The target was Protein yippee-like At4g27745, from Streptophytina.

Target sequence: MAQAIGPRLYSCCNCRNHVGLHDDIISKAFQGRTGRAFLFSHAMNIVVGPKEDRNLLTGLHTVADISCVDCNEPLGWKYERAYETSQKYKEGKFIFEKAKIVKEDW

Starting nanobody, numbered sequentially along its chain: EVQLVESGGGLVQPGRSLTLSCAASGSISDWDLMGWYRQAPGKQRELVAAIIFRLTYYADSVKGRFTISRDNAKNSIYLQMNSLRPEDTALYYCARIAISGSSETYWGQGTQVTVSS

Predicted structure:
Amino acid sequence: MAQAIGPRLYSCCNCRNHVGLHDDIISKAFQGRTGRAFLFSHAMNIVVGPKEDRNLLTGLHTVADISCVDCNEPLGWKYERAYETSQKYKEGKFIFEKAKIVKEDW
Amino acid sequence: EVQLVESGGGLVQPGRSLTLSCAASGSISDWDLMGWYRQAPGKQRELVAAIIFRLTYYADSVKGRFTISRDNAKNSIYLQMNSLRPEDTALYYCARIAISGSSETYWGQGTQVTVSS
């Protein structure tokens, strides 16, 4: 099938609401609780939860869990702050766990 | 597992340029966070430059003088060092830096850069 006209979208695995663009992916080399995770520069149709400090394998971060705005499905998290210099590229960026998103018609 | 091998270090005069190379034994891609660290005698290892996809980072002490780049076809990263100063003297390490699901940072053996008259 020819690729659809328009941006390549990812959708919430539960309700298919559109949450991210393929072209906004910064890295596919992340890991989350459910397996692989993708770092995105932007996200849409999500709710950002409370900020929490967490000691991740890559050091202390302030993160906020994110969920689908329509169905509250947990989708990943937002990096609010990274305390290690090598990790500051993540600030303001979004993780979607691969198992929580699906490609929309592409 | 990735093995990293640095080259291009040496003795240079102040104001000159040097290019460091880092060859990886395993595949590296735009998705990997790659970087150069340096450690001068008596100092802690510091991040000098890093690259992931379109994003770059430079320490303030090297901005405008150093440029990191990646060549995925050659499975390599580079550090172009211009306008070298004596304070740039250090052992320079290439690294594949841990991001989230990675269990550890992978380091090269290091290449010595000495900037001296």

All structures and effects on binding described here were computational predictions, and none was measured.

## Round 1: I52Q

The starting design served as the first template, the design against which a variant was compared. Its CDR2 residue I52, which rested against target Y89, was replaced by glutamine. Predicted binding deteriorated after I52Q, and the template was retained. The variant could not be placed reliably on the target. A polar amide probably suited the tyrosine ring less well than a hydrocarbon side chain did.

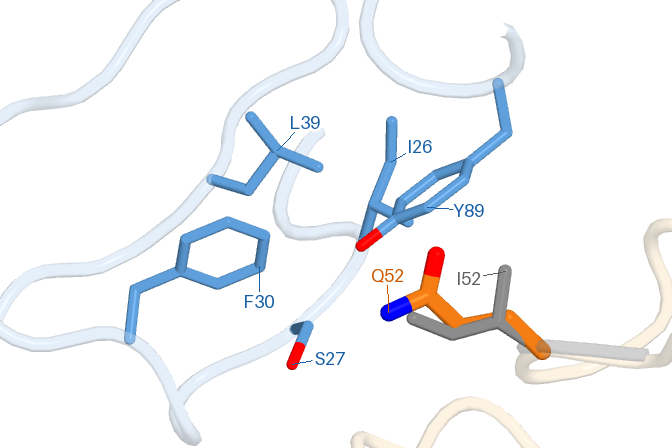
I52Q laid onto the template's pose, with the old side chain in gray, the new one in orange and target I26, S27, F30, L39 and Y89 in blue. The close-ups each come from a single predicted structure, whose polar contacts are dashed; the description keeps to bonds found in a majority of the models.

## Round 2: S100N

In CDR3, S100 touched target F30 and hydrogen-bonded to the backbone of target Q31. Following S100N, the binder was expected to bind less tightly, and the replacement was dropped. No dependable binding geometry emerged. Asparagine can also form hydrogen bonds, but may have been too long to use the same backbone partner.

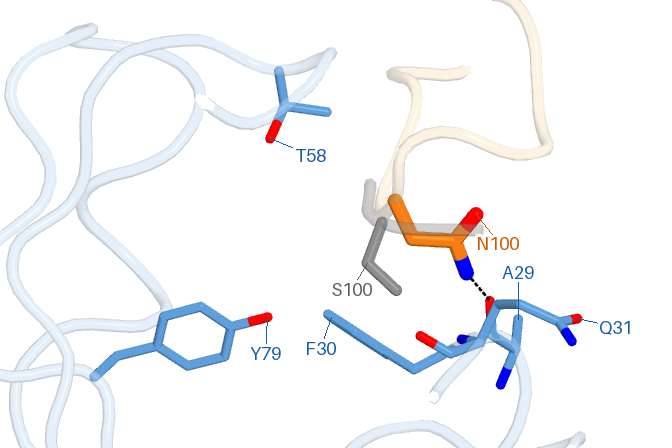
S100N with target A29, F30, Q31, T58 and Y79.

## Round 3: W31V and S100M

W31V altered a CDR1 residue that lay along target I25, I26, S27 and K28 and made a backbone hydrogen bond to S27. S100M replaced the serine beside target F30 and Q31. Weaker binding was computed for the pair, so the template stood. The modelled complex was uncertain. Lost aromatic surface, added bulk in CDR3 or both could have been responsible.

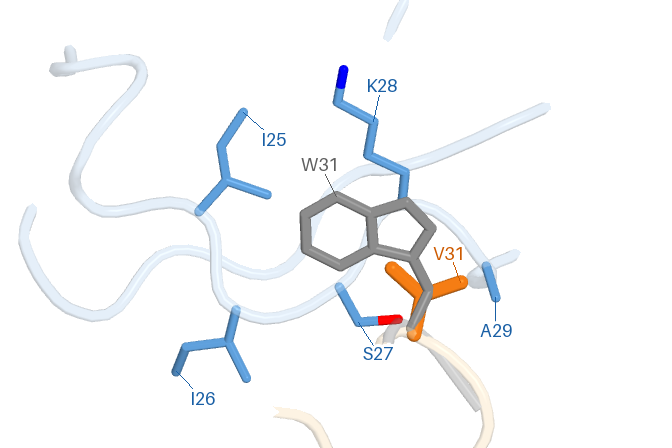
W31V laid onto the template's pose, beside target I25 through A29.

## Round 4: W31D

Binder W31, which covered target I25 through K28, was replaced by aspartate. After W31D, the binder showed a predicted loss in affinity relative to the template and was set aside. Its position on the target was unresolved. A short, charged side chain was presumably a poor substitute for a broad ring over the target's isoleucines.

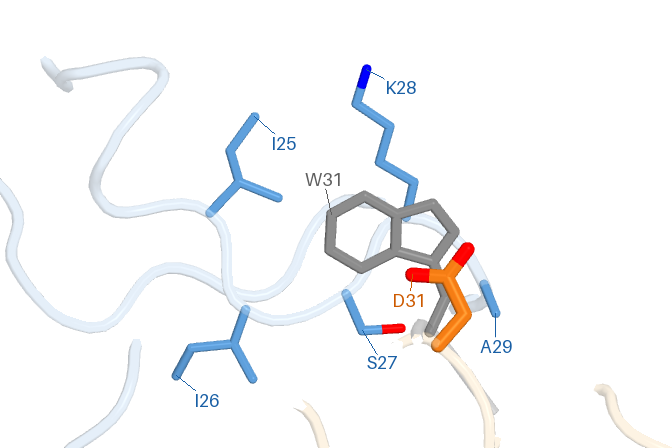
W31D with target I25, I26, S27, K28 and A29.

## Round 5: F53Y

F53Y added a hydroxyl to a CDR2 ring that leaned on target I26. Predicted binding improved, and the variant became the template. Y53 kept the contact with target I26 and acquired no new partner, so the contacts did not explain the gain. The hydroxyl may have suited a partly exposed position while leaving the ring's nonpolar packing intact.

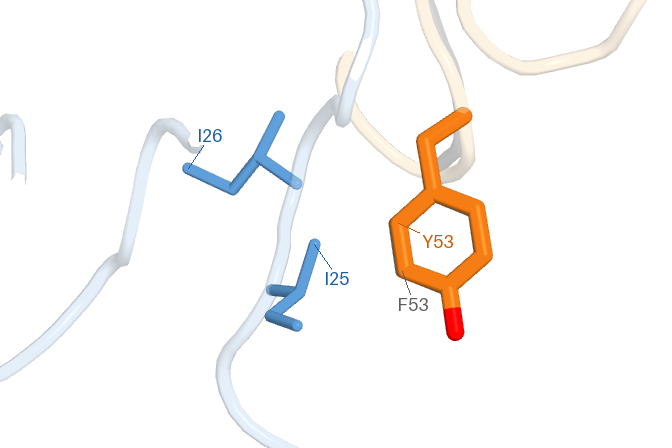
F53Y beside target I25 and I26.

## Round 6: S100N

S100N was applied to the Y53 template, in which binder S100 touched target F30 without a steady hydrogen bond to Q31. Following the replacement, the binder was expected to bind far less tightly, and serine was kept. No reliable complex was obtained. Asparagine had now been disfavored with or without that bond in the template, suggesting a problem of fit beyond hydrogen bonding.

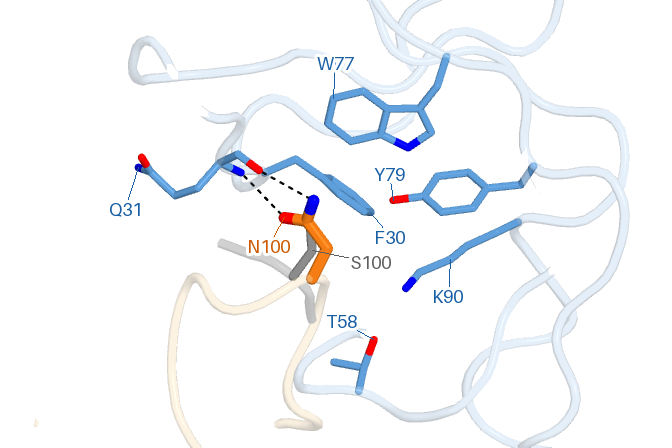
S100N with target F30, Q31, T58, W77, Y79 and K90.

## Round 7: W31P

Proline replaced binder W31, which still spanned target I25 through K28 and bonded through its backbone to S27. Much weaker binding was computed for W31P, and it was not carried forward. The variant had no well-defined placement. Proline removes the indole ring, lacks a backbone NH and restricts loop shape, any of which could have disturbed this contact.

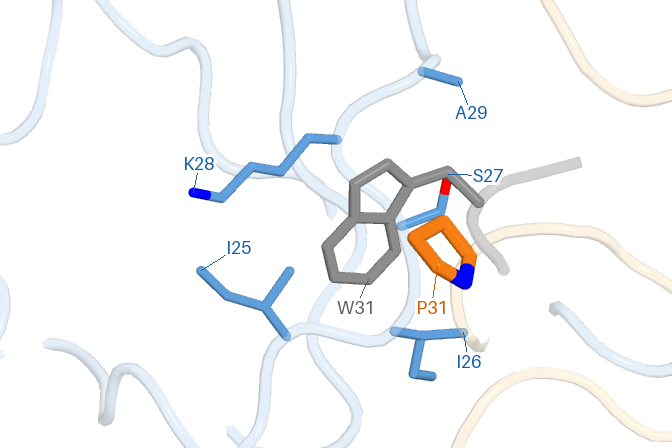
W31P alongside target I25 through A29.

## Round 8: S100F

S100F put an aromatic ring in place of the CDR3 serine that lay against target F30. The binder showed a large predicted loss in affinity, leaving the template unchanged. No trustworthy contacts could be assigned. Although two phenylalanines can stack favorably, this position probably lacked room for a ring.

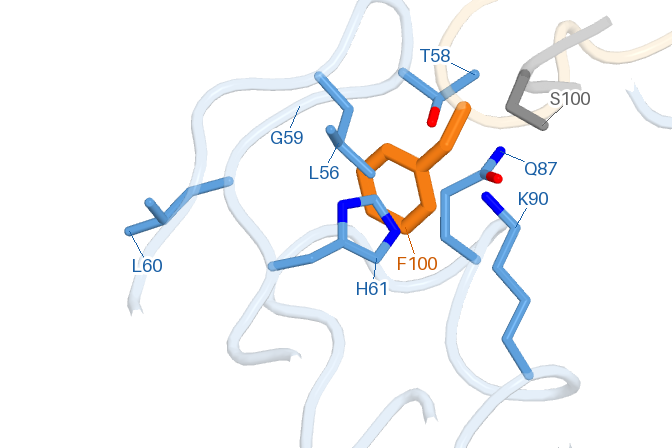
S100F laid onto the template's pose, with target L56, T58, G59, L60, H61, Q87 and K90.

## Round 9: L55D

In CDR2, L55 made a nonpolar contact with target I26. Predicted binding deteriorated sharply after L55D, and leucine was retained. The variant's binding mode remained undetermined. A carboxylate beside an isoleucine would probably have shed water without gaining a compensating partner.

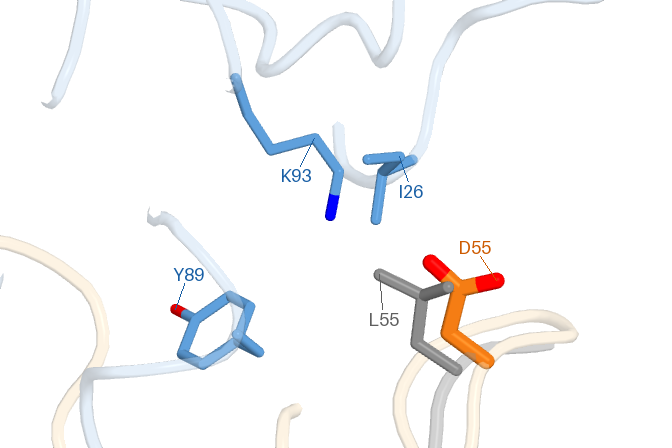
L55D with target I26, Y89 and K93.

## Round 10: Y57V

Y57, a CDR2 residue in contact with target T85, was replaced by valine. Following Y57V, the binder was expected to bind more tightly, and the template now carried both Y53 and V57. The valine sat against target K88 and Y89 instead of T85, and binder L55 also reached Y89. The smaller, branched side chain may have let CDR2 settle more closely around that target ring.

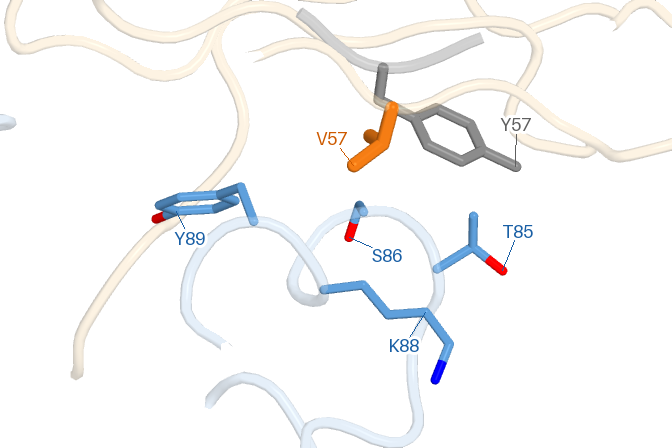
Y57V with target T85, S86, K88 and Y89.

## Round 11: W31D

W31D was applied to the updated template, where binder W31 touched target S27 and K28 and kept its backbone hydrogen bond to S27. Much weaker binding was computed, and the variant was discarded. It could not be positioned with confidence. Any attraction between aspartate and target K28 apparently failed to make up for the tryptophan's packing.

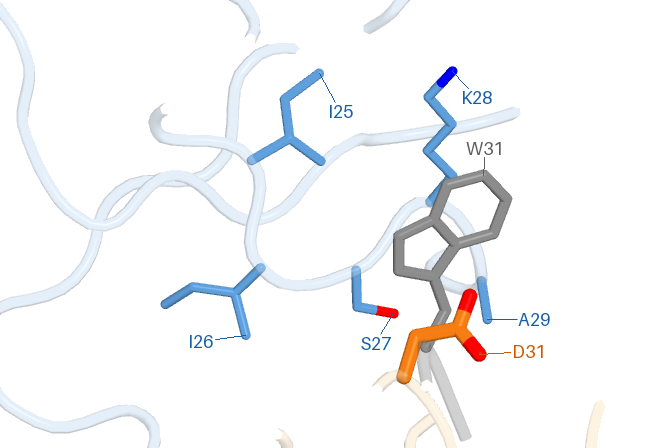
W31D beside target I25 through A29.

## Round 12: V57Y and S102Y

V57Y restored tyrosine where the binder's valine met target K88 and Y89, while S102Y replaced a CDR3 serine that touched target Q31. After both replacements, the binder showed a predicted loss in affinity, and neither was kept. Y57 returned to target T85, binder L55 lost target Y89, and Y102 found no consistent partner. Undoing round 10 plausibly accounted for the decline, but the separate effect of S102Y was unknown.

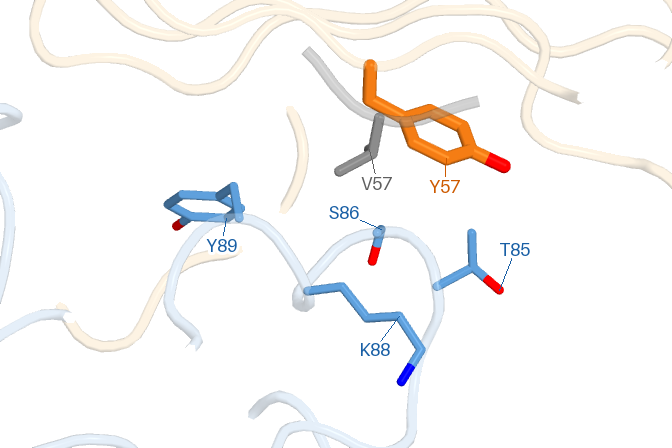
V57Y with target T85, S86, K88 and Y89.

## Round 13: Y53I

The CDR2 residue Y53, whose ring lay on target I26, was replaced by isoleucine. Modelled binding deteriorated greatly after Y53I, so tyrosine stayed. No credible arrangement of the complex was found. Since both phenylalanine and tyrosine had supported this contact, the position seemed to need the reach or flat face of a ring as well as nonpolar character.

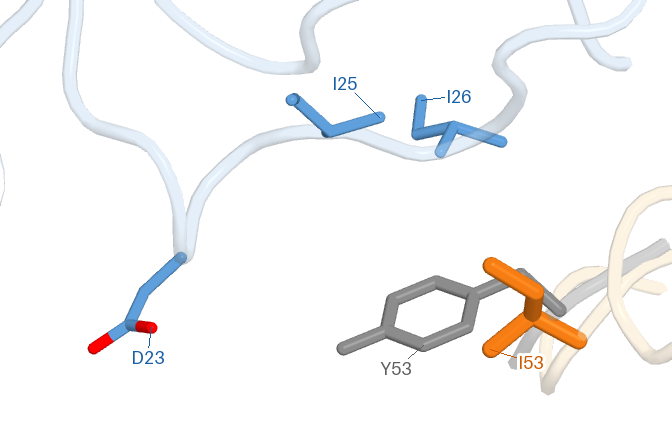
Y53I with target D23, I25 and I26.

## Round 14: D32G and G101A

D32G changed a CDR1 residue with no persistent target contact, and G101A changed a CDR3 residue that only grazed target L57. Following these replacements, the binder was expected to bind far less tightly, and the template was retained. The variant adopted a different pose, with G32 brushing target M44 and N45 and A101 making no stable contact. Adding or removing glycine could have altered either loop's shape, but the two effects could not be separated.

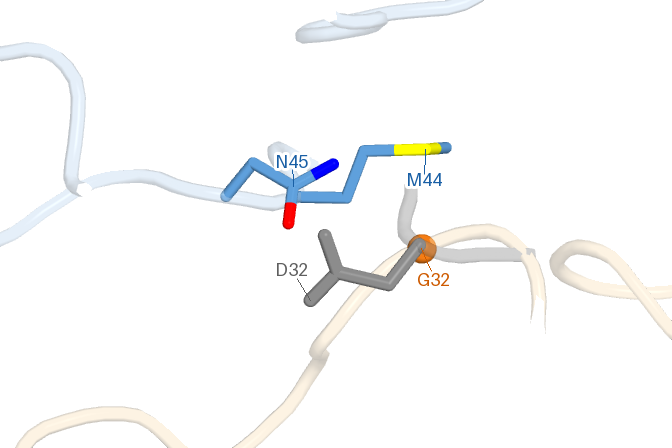
D32G near target M44 and N45, with the template laid onto the new pose.

## Round 15: W31D and I99T

W31D, at the binder's contact with target S27 and K28, was combined with I99T in CDR3. I99 had nestled against target A29 and F30 and made a backbone hydrogen bond to target K90. Much weaker binding was computed, and both replacements were dropped. The new contacts were too uncertain to describe. W31D alone had caused a large predicted loss on this template, so the result said little about threonine at position 99.

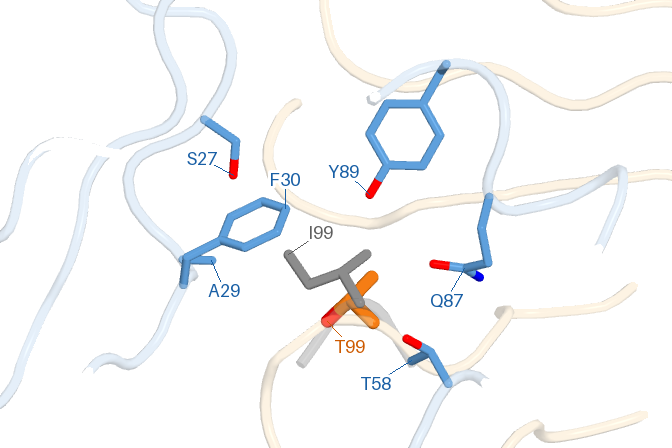
I99T with target S27, A29, F30, T58, Q87 and Y89.

## Round 16: D32I and S100V

D32I replaced the CDR1 aspartate that lacked a regular target partner. S100V replaced the CDR3 serine, which in this template touched target F30 and hydrogen-bonded to the Q31 backbone. The binder showed a large predicted loss in affinity and was not carried forward. It had no clear docking position. Valine could not have supplied serine's side-chain hydrogen bond, although an effect of D32I on CDR1 was also possible.

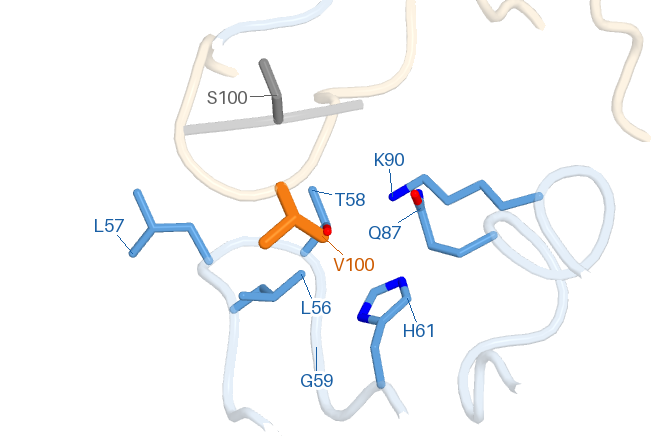
S100V laid onto the template's pose, with target L56 through G59, H61, Q87 and K90.

## Round 17: L55T

Binder L55, which now bridged target I26 and Y89, was replaced by threonine. Predicted binding deteriorated markedly after L55T, and the template stood. The complex could not be modelled with confidence. Like aspartate, threonine is shorter and more polar than leucine, and probably could not fill the nonpolar space between those target residues.

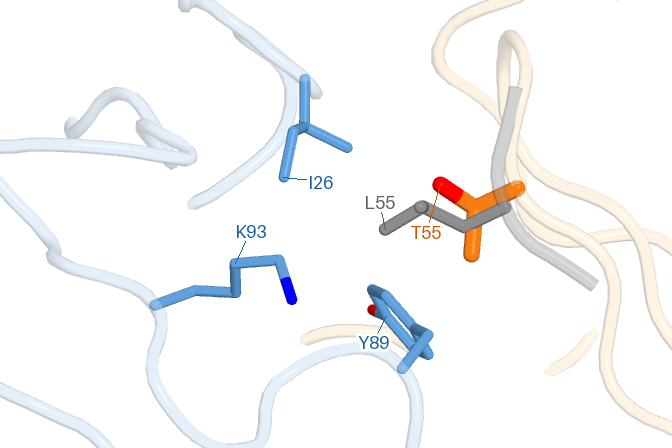
L55T with target I26, Y89 and K93.

## Round 18: W31S

Serine replaced binder W31 at its contact with target S27 and K28. Following W31S, the binder was expected to bind less tightly, and tryptophan was kept. S31 preserved the backbone hydrogen bond and packing with target S27, and exchanged packing against K28 for a hydrogen bond to its backbone. These polar contacts may have partly offset the missing ring, consistent with a smaller loss than W31D produced on the same template.

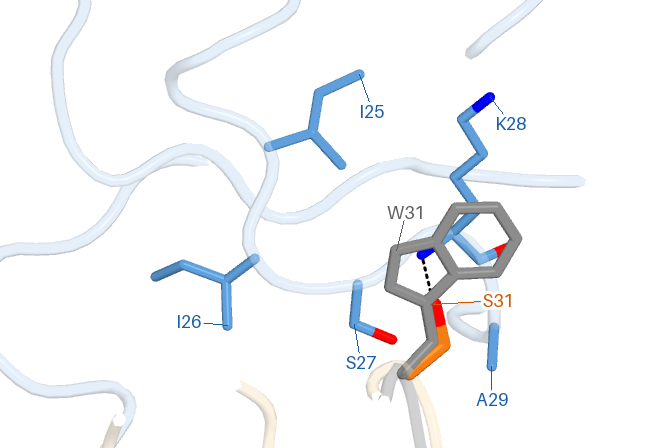
W31S with target I25, I26, S27, K28 and A29.

## Round 19: D30N and Y58F

D30N removed a charge from a CDR1 residue that only skimmed target I26, and Y58F removed a hydroxyl from a CDR2 residue in marginal contact with target T85. Tighter binding was computed for the pair, and both entered the template. N30 and F58 remained just as peripheral, so the contacts offered no explanation, and neither replacement could be credited alone.

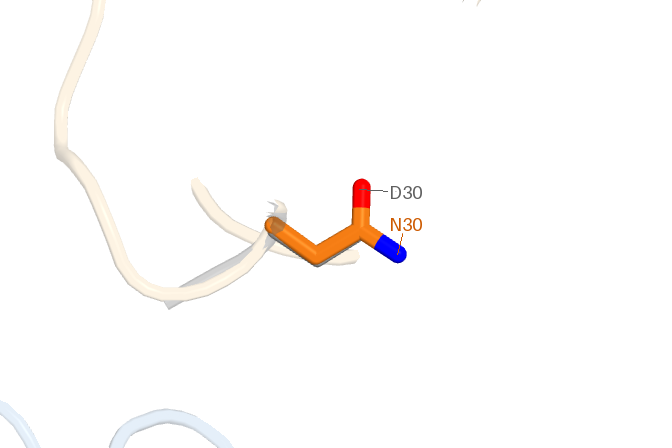
D30N, with no target residue close enough to be drawn.

## The best design and the target's preferences

The best design came from round 19 and carried D30N, F53Y, Y57V and Y58F. Its predicted binding was far better than that of the starting design, and its interface was modelled with moderate confidence.

Final sequence: EVQLVESGGGLVQPGRSLTLSCAASGSISNWDLMGWYRQAPGKQRELVAAIIYRLTVFADSVKGRFTISRDNAKNSIYLQMNSLRPEDTALYYCARIAISGSSETYWGQGTQVTVSS

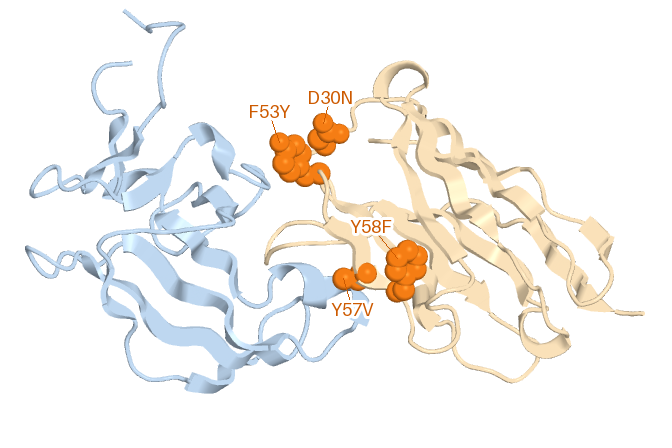
The whole final complex, with the target in pale blue, the binder in pale orange and the side chains that differ from the start as orange spheres.

The predictions favored a binder that covered both the target loop from I25 to Q31 and the target helix from T85 to K90, largely through nonpolar packing and backbone hydrogen bonds. In CDR2, I52 and L55 each bridged target I26 and Y89, and hydrophobic side chains were preferred at both. An aromatic ring suited binder position 53, tyrosine most of all, while compact valine was preferred to tyrosine at position 57.

In CDR1, tryptophan was the best residue tried at position 31, lying along target I26 through K28 with a backbone hydrogen bond to S27. In CDR3, the small serine at position 100 was favored beside target F30. Binder I99 covered target A29 and F30, and the backbones of A98 and I99 bonded to target Q87 and K90, respectively. Binder L33, L47 and I97 added nonpolar contacts with the helix, although none of these supporting positions was varied alone.

The predictions argued against polar or charged side chains at binder positions 52 and 55, removal of the rings at 31 and 53, and residues larger than serine at 100. They also favored caution at loop positions with little direct target contact, where paired replacements shifted predicted binding in both directions.